Side-chain substitutions in a nanobody against D-ribose pyranase

The target was D-ribose pyranase from Coprothermobacter proteolyticus.

Target sequence: MKKTILINSRLSEVIASMGHTDTIAIADSGLPIPKGVERIDLALTRDIPRFLDTLRVILSELCVEEAIIATEMKEKSPETYAELLKILGNIPIKEVSHEELKVMTKECVAVVRTGEYTPYCNIILRSGVVF

Starting nanobody, numbered sequentially along the chain: EVQLLESGGGEVQPGGSLRLSCAASGFTFEYYPMSWYRQAPGKQREWVSTIIFAGRAYYAESVKGRFTISRDNAKNTLYLQMSSLRAEDTAVYYCAKAKGAQPSPREDDYDYWGQGTLVTVKP

Structure prediction before any mutation:
């Protein structure tokens, strides 16, 4: 058994292969995933796994220099937004419209689909350099 | 309330060993990277080591191979095993909790700090 918190084999492989400025998305259960972008589908059922839990695990393994979220998250899902800020710490956040975020997922190496039902729980993480 | 309490400091001869401990409370310990920092007299505080959940560890070049960071998530305790100690290792050693889930050597990424424990390596 792996000794780290991230035990999913495909997600581990994708993170290990990401270079500086590559992006990965973490999505709620409903986000459309573009043709040609790898779907890493973790969704088991409603809210399992949760968006924020998945984010915490990925951040423990991926060095991130920028996070991108939809402007709608703050208004429509304020409790999730507040907790997201804590999890990100000092990682710079860029806010774009939900429509622009969907377009940006086309450039991601993968989209990680969670079971999250809370609206607008989508984030794009840009890989930074390791320390 | 978050609390970090260091212990295990003391005086040691060059080439000796010490084990530092940091008892943590007030947060879900296993969710956060934990770090050791040190501050020698007249110098800026410097990063020593970071550990994430269950064992992946990062080290400053100056301590690599001599220091081992570890954590016991069941006991909410962070450790620093120091060996082959040198005079330049003399410092107050601090335990620090990361603000977020990402490991970092940057002091600004830590929001809670212990009081420190003094390590003195005699000349």
């Amino acid at each position: 058994m792996k000794k780290t918190i991230l035990i999913n084999s495909r997600l581990s492989e994708v993170i290990a292969s990401m270079g500086h400025t590559d992006t990965i998305a973490i999505a709620d259960s409903g986000l459309p995933i573009p043709k040609g972008v790898e779907r890493i589908d973790l969704a088991l059922t409603r809210d399992i796994p949760r968006f924020l839990d998945t984010l915490r695990v990925i951040l423990s393994e991926l060095c991130v220099e920028e996070a991108i979220i939809a402007t709608e998250m703050k208004e429509k899902s304020p409790e999730t937004y507040a907790e997201l800020l804590k999890i990100l710490g000092n990682i710079p956040i860029k806010e774009v419209s939900h429509e622009e975020l969907k377009v940006m997922t086309k450039e991601c190496v993968a989209v990680v689909r969670t079971g999250e039902y809370t609206p607008y729980c989508n984030i794009i993480l840009r890989s930074g350099v390791v320390f | 309330e978050v609390q970090l309490l260091e212990s295990g400091g003391g005086e040691v001869q060059p080439g000796g060993s010490l084990r530092l401990s940091c008892a943590a409370s007030g947060f879900t310990f296993e969710y956060y990277p934990m770090s050791w920092y040190r501050q020698a007299p007249g110098k800026q505080r410097e990063w020593v080591s970071t550990i994430i959940f269950a064992g992946r560890a990062y080290y400053a070049e100056s301590v690599k191979g001599r220091f081992t960071i570890s954590r016991d998530n069941a006991k909410n305790t962070l450790y620093l095993q120091m060996s082959s100690l040198r005079a330049e290792d003399t410092a107050v050693y601090y335990c620090a909790k990361a603000k977020g889930a990402q490991p970092s050597p940057r002091e600004d990424d830590y929001d809670y700090w212990g009081q420190g424990t003094l390590v003195t390596v005699k000349p």

All structures and binding effects here came from computation, and none was measured in the laboratory.

1. The first mutant carried P105M in the nanobody's CDR3, exchanging a rigid proline for a flexible, nonpolar methionine. The starting design had no reliable placement on the target, so P105 had no assignable partner. The mutant scored just as poorly and also lacked a dependable binding mode.

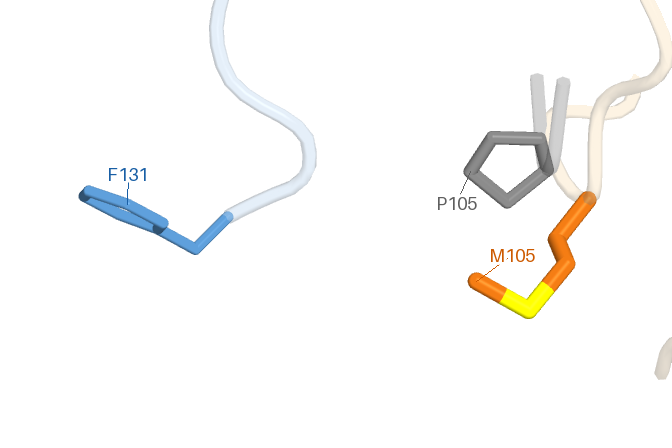
Binder substitution P105M and target F131, with the old side chain in gray, the new one in orange and the target residue in blue. In every panel, a dashed line is a polar contact in that particular model; a bond that most other predictions lack is treated as absent in the text.

2. Y58L replaced a CDR2 tyrosine, whose contacts were likewise unknown, with a smaller aliphatic residue. Neither a gain nor a loss was predicted. The nanobody's position remained uncertain, and the tyrosine was kept.

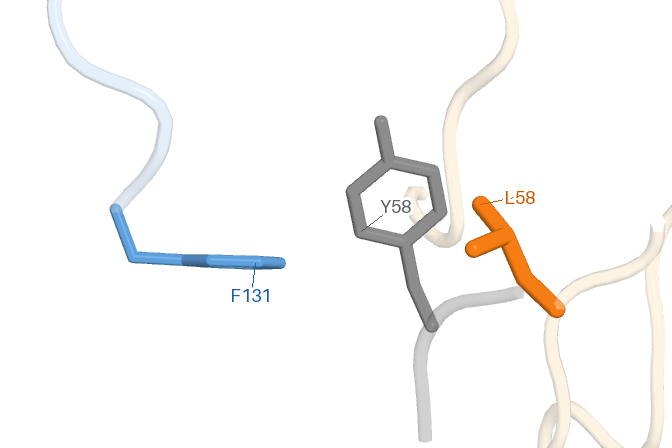
Binder substitution Y58L, shown with target F131.

3. F53I in CDR2 and S104L in CDR3 put branched hydrophobic side chains at two positions without established contacts. By the score, this mutant was as poor as the start. It gave no trustworthy complex, and neither substitution was retained.

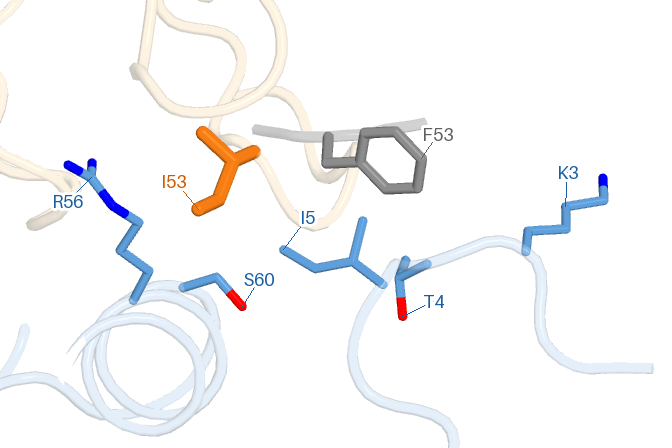
Binder substitution F53I, with target K3, T4, I5, R56 and S60.

4. P105A exchanged the CDR3 proline, still without a defined partner, for alanine. The prediction was no better. Alanine, like methionine, frees the backbone from the proline ring, so loosening this spot did not appear sufficient to seat the nanobody.

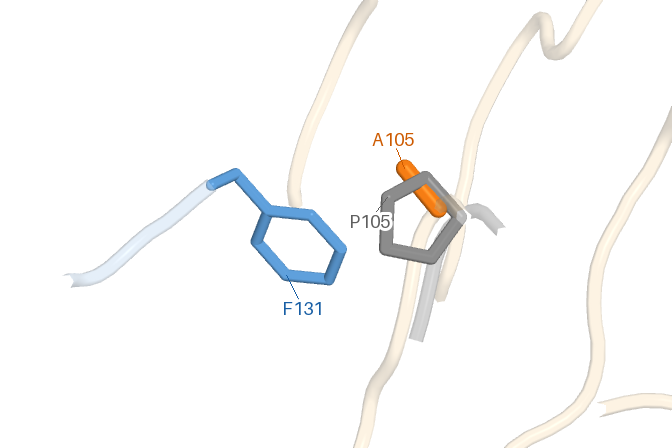
Binder substitution P105A, shown with target F131.

5. A54L enlarged a CDR2 alanine whose neighbors on the target could not be assigned. The mutant was level with the starting design by the score. Its orientation was too uncertain to show what the leucine might reach, and it was set aside.

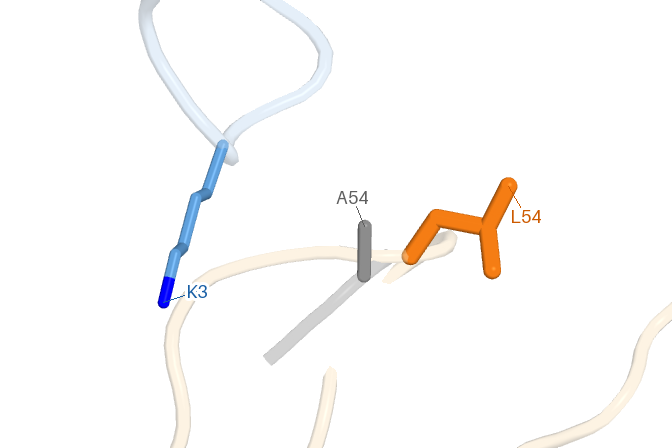
Binder substitution A54L, shown with target K3.

6. In CDR1, Y31L removed the aromatic ring and hydroxyl of a tyrosine with no known contacts. Predicted binding stayed equally poor. No convincing interface formed with leucine, so the start remained the best design so far.

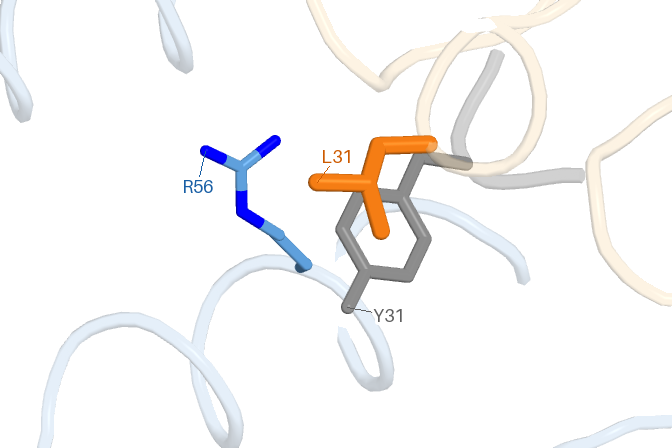
Binder substitution Y31L, shown with target R56.

7. F53M traded the CDR2 phenylalanine, its partners unresolved, for a more pliable side chain. This mutant was expected to bind no better than the start. It too lacked a settled position and was dropped.

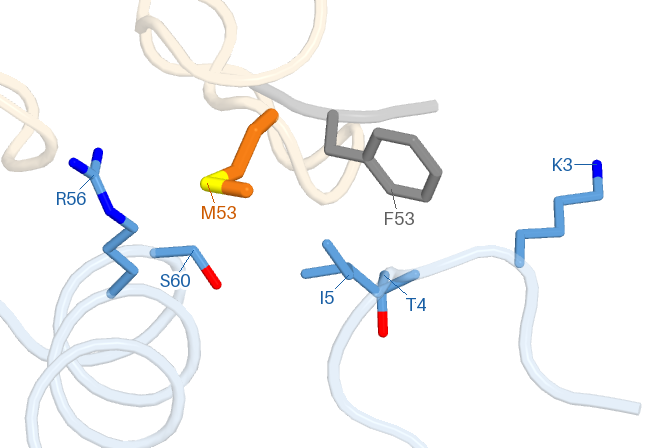
Binder substitution F53M, with target K3, T4, I5, R56 and S60.

8. Y31W put a larger aromatic group in place of the CDR1 tyrosine, which had no assignable contacts. The substitution was predicted to strengthen binding and was carried forward. The nanobody now adopted a credible pose, with W31 lying against R56 in a target helix. A broad indole can cover much of an arginine side chain, which may have helped to settle this particular sequence where tyrosine and leucine had not.

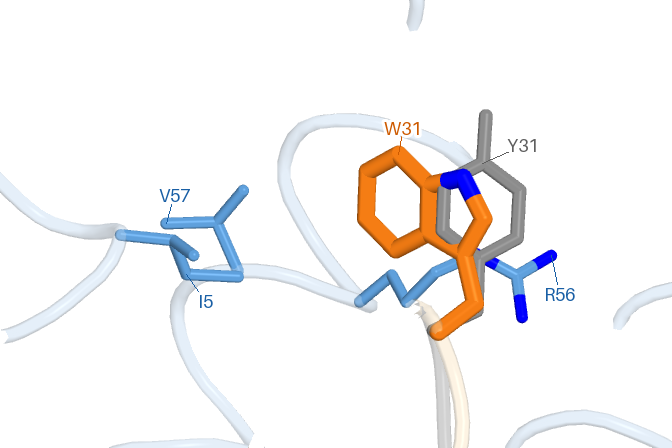
Binder substitution Y31W, with target I5, R56 and V57.

9. I52S placed a small polar residue in CDR2, where isoleucine had rested against target S60. The result was a predicted gain, and the mutant became the best design so far. S52 only grazed S60, but binder T50 now met target F131 and binder F53 met target R56. Removing bulk probably let the neighboring residues sit closer to the target.

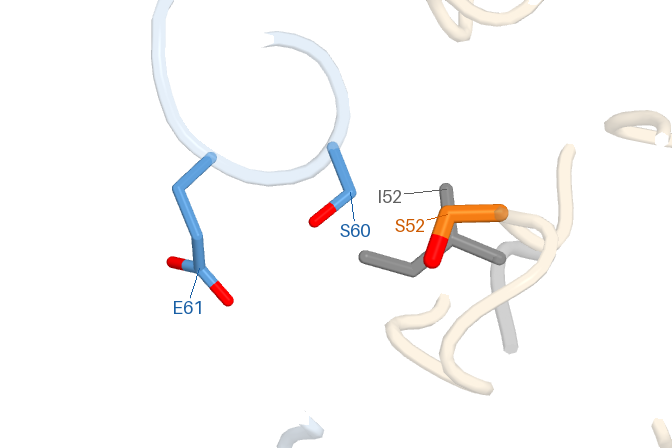
Binder substitution I52S, with target S60 and E61.

10. W31T shrank the tryptophan, which lay against target R56 and also hydrogen-bonded to it through the binder backbone. Predicted binding was about the same, and W31 stayed. Threonine preserved the backbone bond but not the side-chain packing, and binder T50 lost its contact with target F131. With S52 present, a large ring at position 31 seemed dispensable.

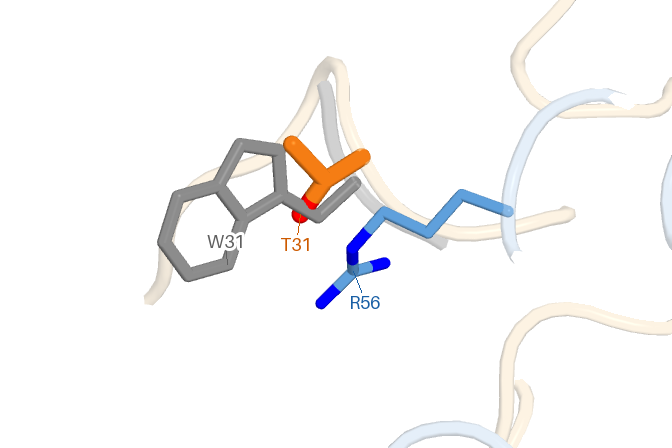
Binder substitution W31T, shown with target R56.

11. F53L replaced a ring that touched target I5, R56 and S60. The mutant was roughly equal by the score and was not adopted. Leucine reached only S60, and the contact between binder T50 and target F131 disappeared, while binder D108 gained a hydrogen bond to target N90. These changes may have offset one another.

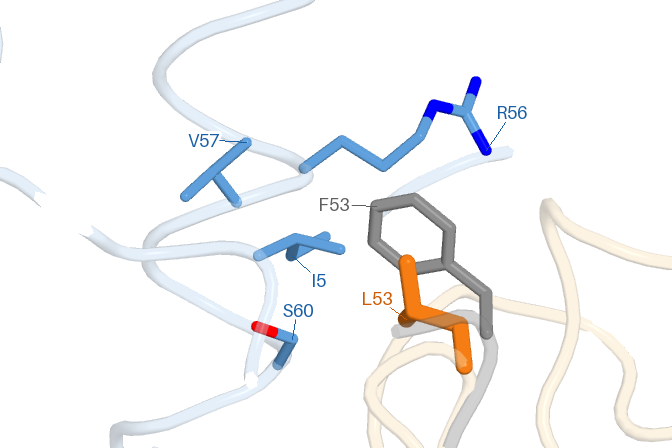
Binder substitution F53L, with target I5, R56, V57 and S60.

12. K99S shortened a CDR3 lysine that made only glancing contact with target K86, G89 and N90. It was predicted to weaken binding, so the lysine was retained. Serine brushed the same residues, and binder A101 even gained a contact with target I87. The contacts did not explain the loss, although the lysine's charge or length may have mattered.

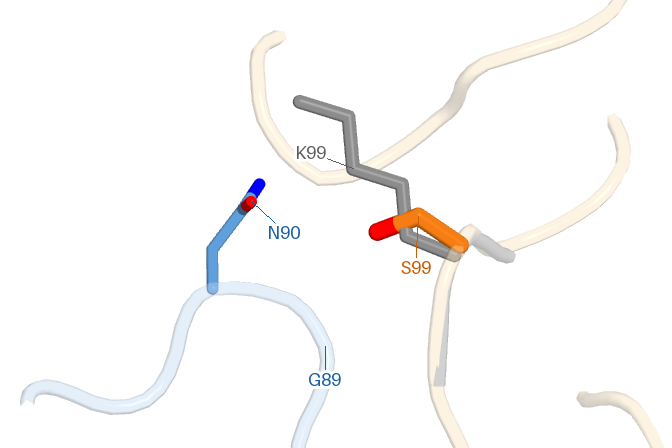
Binder substitution K99S, with target G89 and N90.

13. W31Y and K99A were made together. W31 had supplied packing and a backbone hydrogen bond to target R56, while K99 had skimmed target K86, G89 and N90. The mutant was inferior by the score and was discarded. Y31 held no persistent contact, and A99 lightly touched only K86 and G89. The loss was consistent with a preference for lysine at position 99, but it could not be assigned to either substitution alone.

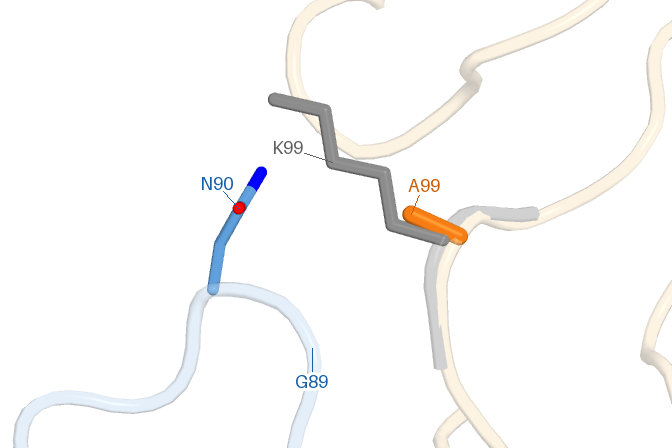
Binder substitution K99A, with target G89 and N90.

14. A54L was now made in the design carrying W31 and S52, where the alanine touched target I5. This mutant was expected to be a stronger binder and became the best design so far. Leucine kept the I5 contact and extended to target V57 and S60, while binder F53 gave up its own contact with I5. The longer nonpolar side chain likely covered this partly hydrophobic patch more fully. The same substitution had made no difference in mutant 5, suggesting that it helped only once the loop was positioned against the target.

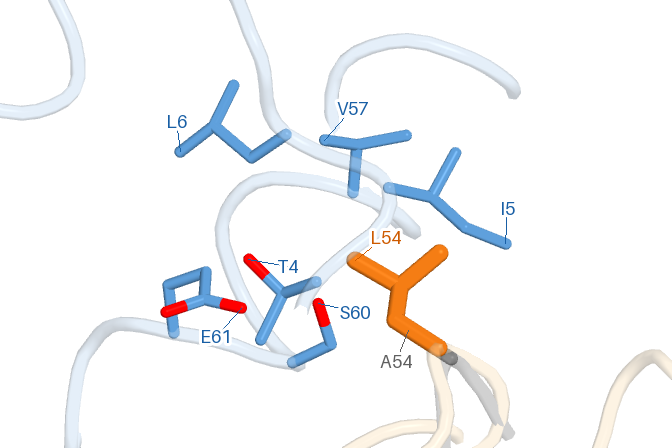
Binder substitution A54L, with target T4, I5, L6, V57, S60 and E61.

15. A101D introduced a carboxylate into CDR3, where alanine nestled against target R56 and L59 and shared a backbone-to-backbone hydrogen bond with target I87. A large predicted loss followed, and alanine was kept. The nanobody could no longer be placed reliably. Despite the nearby arginine, the site was probably too tight or too nonpolar for aspartate, whose charge is costly to remove from water.

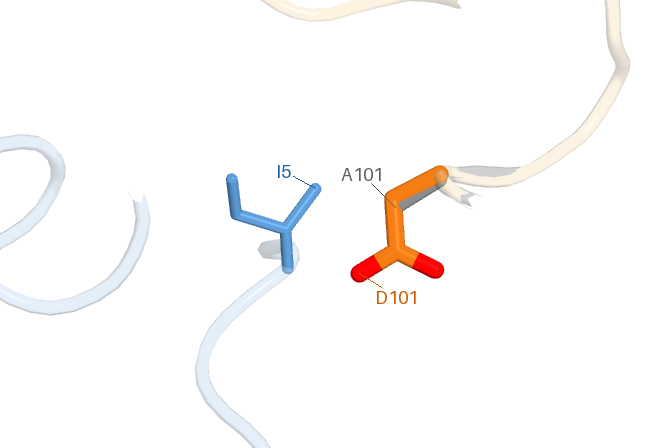
Binder substitution A101D and target I5, with the old binder laid onto the new pose.

16. T50V swapped a hydroxyl for a methyl group in a CDR2 residue that, in the best design so far, only just reached target F131. Predicted binding hardly changed, so threonine stayed. Valine made fuller contact with F131, and binder Y58 gained a hydrogen bond to the backbone of target S60. It was unclear why these added contacts brought no benefit.

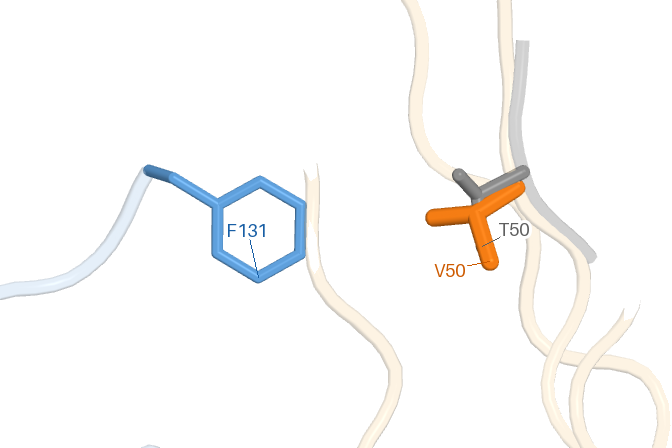
Binder substitution T50V, shown with target F131.

17. W31Y was combined with F53I. The tryptophan had leaned on target R56, and the phenylalanine on target R56, V57 and S60. The mutant was superior by the score, and both substitutions were kept. Y31 still contacted R56, while I53 held R56 and S60 but no longer V57. Smaller side chains may have fitted better around the helix with L54 present, though neither substitution was tested alone in this background and neither could take the credit.

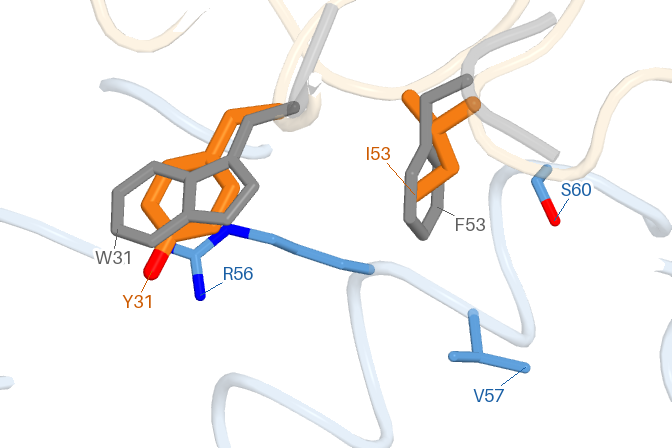
Binder substitutions F53I and W31Y, with target R56, V57 and S60.

Mutant 17 was the best design overall. It differed from the start by I52S, F53I and A54L, since position 31 had returned to tyrosine. It was far superior to the start by the score, although its interface was modelled with only moderate confidence.

Final sequence: EVQLLESGGGEVQPGGSLRLSCAASGFTFEYYPMSWYRQAPGKQREWVSTISILGRAYYAESVKGRFTISRDNAKNTLYLQMSSLRAEDTAVYYCAKAKGAQPSPREDDYDYWGQGTLVTVKP

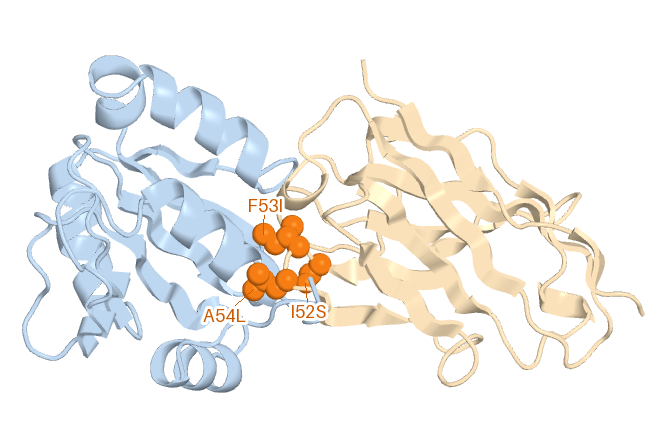
The whole final complex, with the target in pale blue, the binder in pale orange and the side chains that differ from the start as orange spheres.

Against this target, the predictions favored a CDR2 shaped to the helix bearing target R56, V57 and S60. That meant a small serine at binder position 52, a nonpolar but not necessarily aromatic residue at 53, and leucine at 54, which finally reached target I5, L6 and S60. Binder position 31 faced target R56 and accepted tryptophan, threonine or tyrosine, depending on the surrounding sequence. In CDR3, the predictions favored a small, uncharged alanine at 101 and lysine at 99, which joined binder D108 and D109 in hydrogen bonding to target N90 in the final model.

Other contacts helped to carry the modelled interface. Binder W47, T50, Y58, P103 and P105 surrounded target F131 with mostly aromatic and nonpolar surface, and valine served about as well as threonine at 50. The binder's own R56 formed a salt bridge with target E61, and binder Q102 hydrogen-bonded to the backbone of target V64 while touching target I91. Apart from position 50, none of these was varied in a reliably placed design, so their preferences remained open. The predictions argued against aspartate at binder position 101, shortening the lysine at 99, and a bulky isoleucine at 52.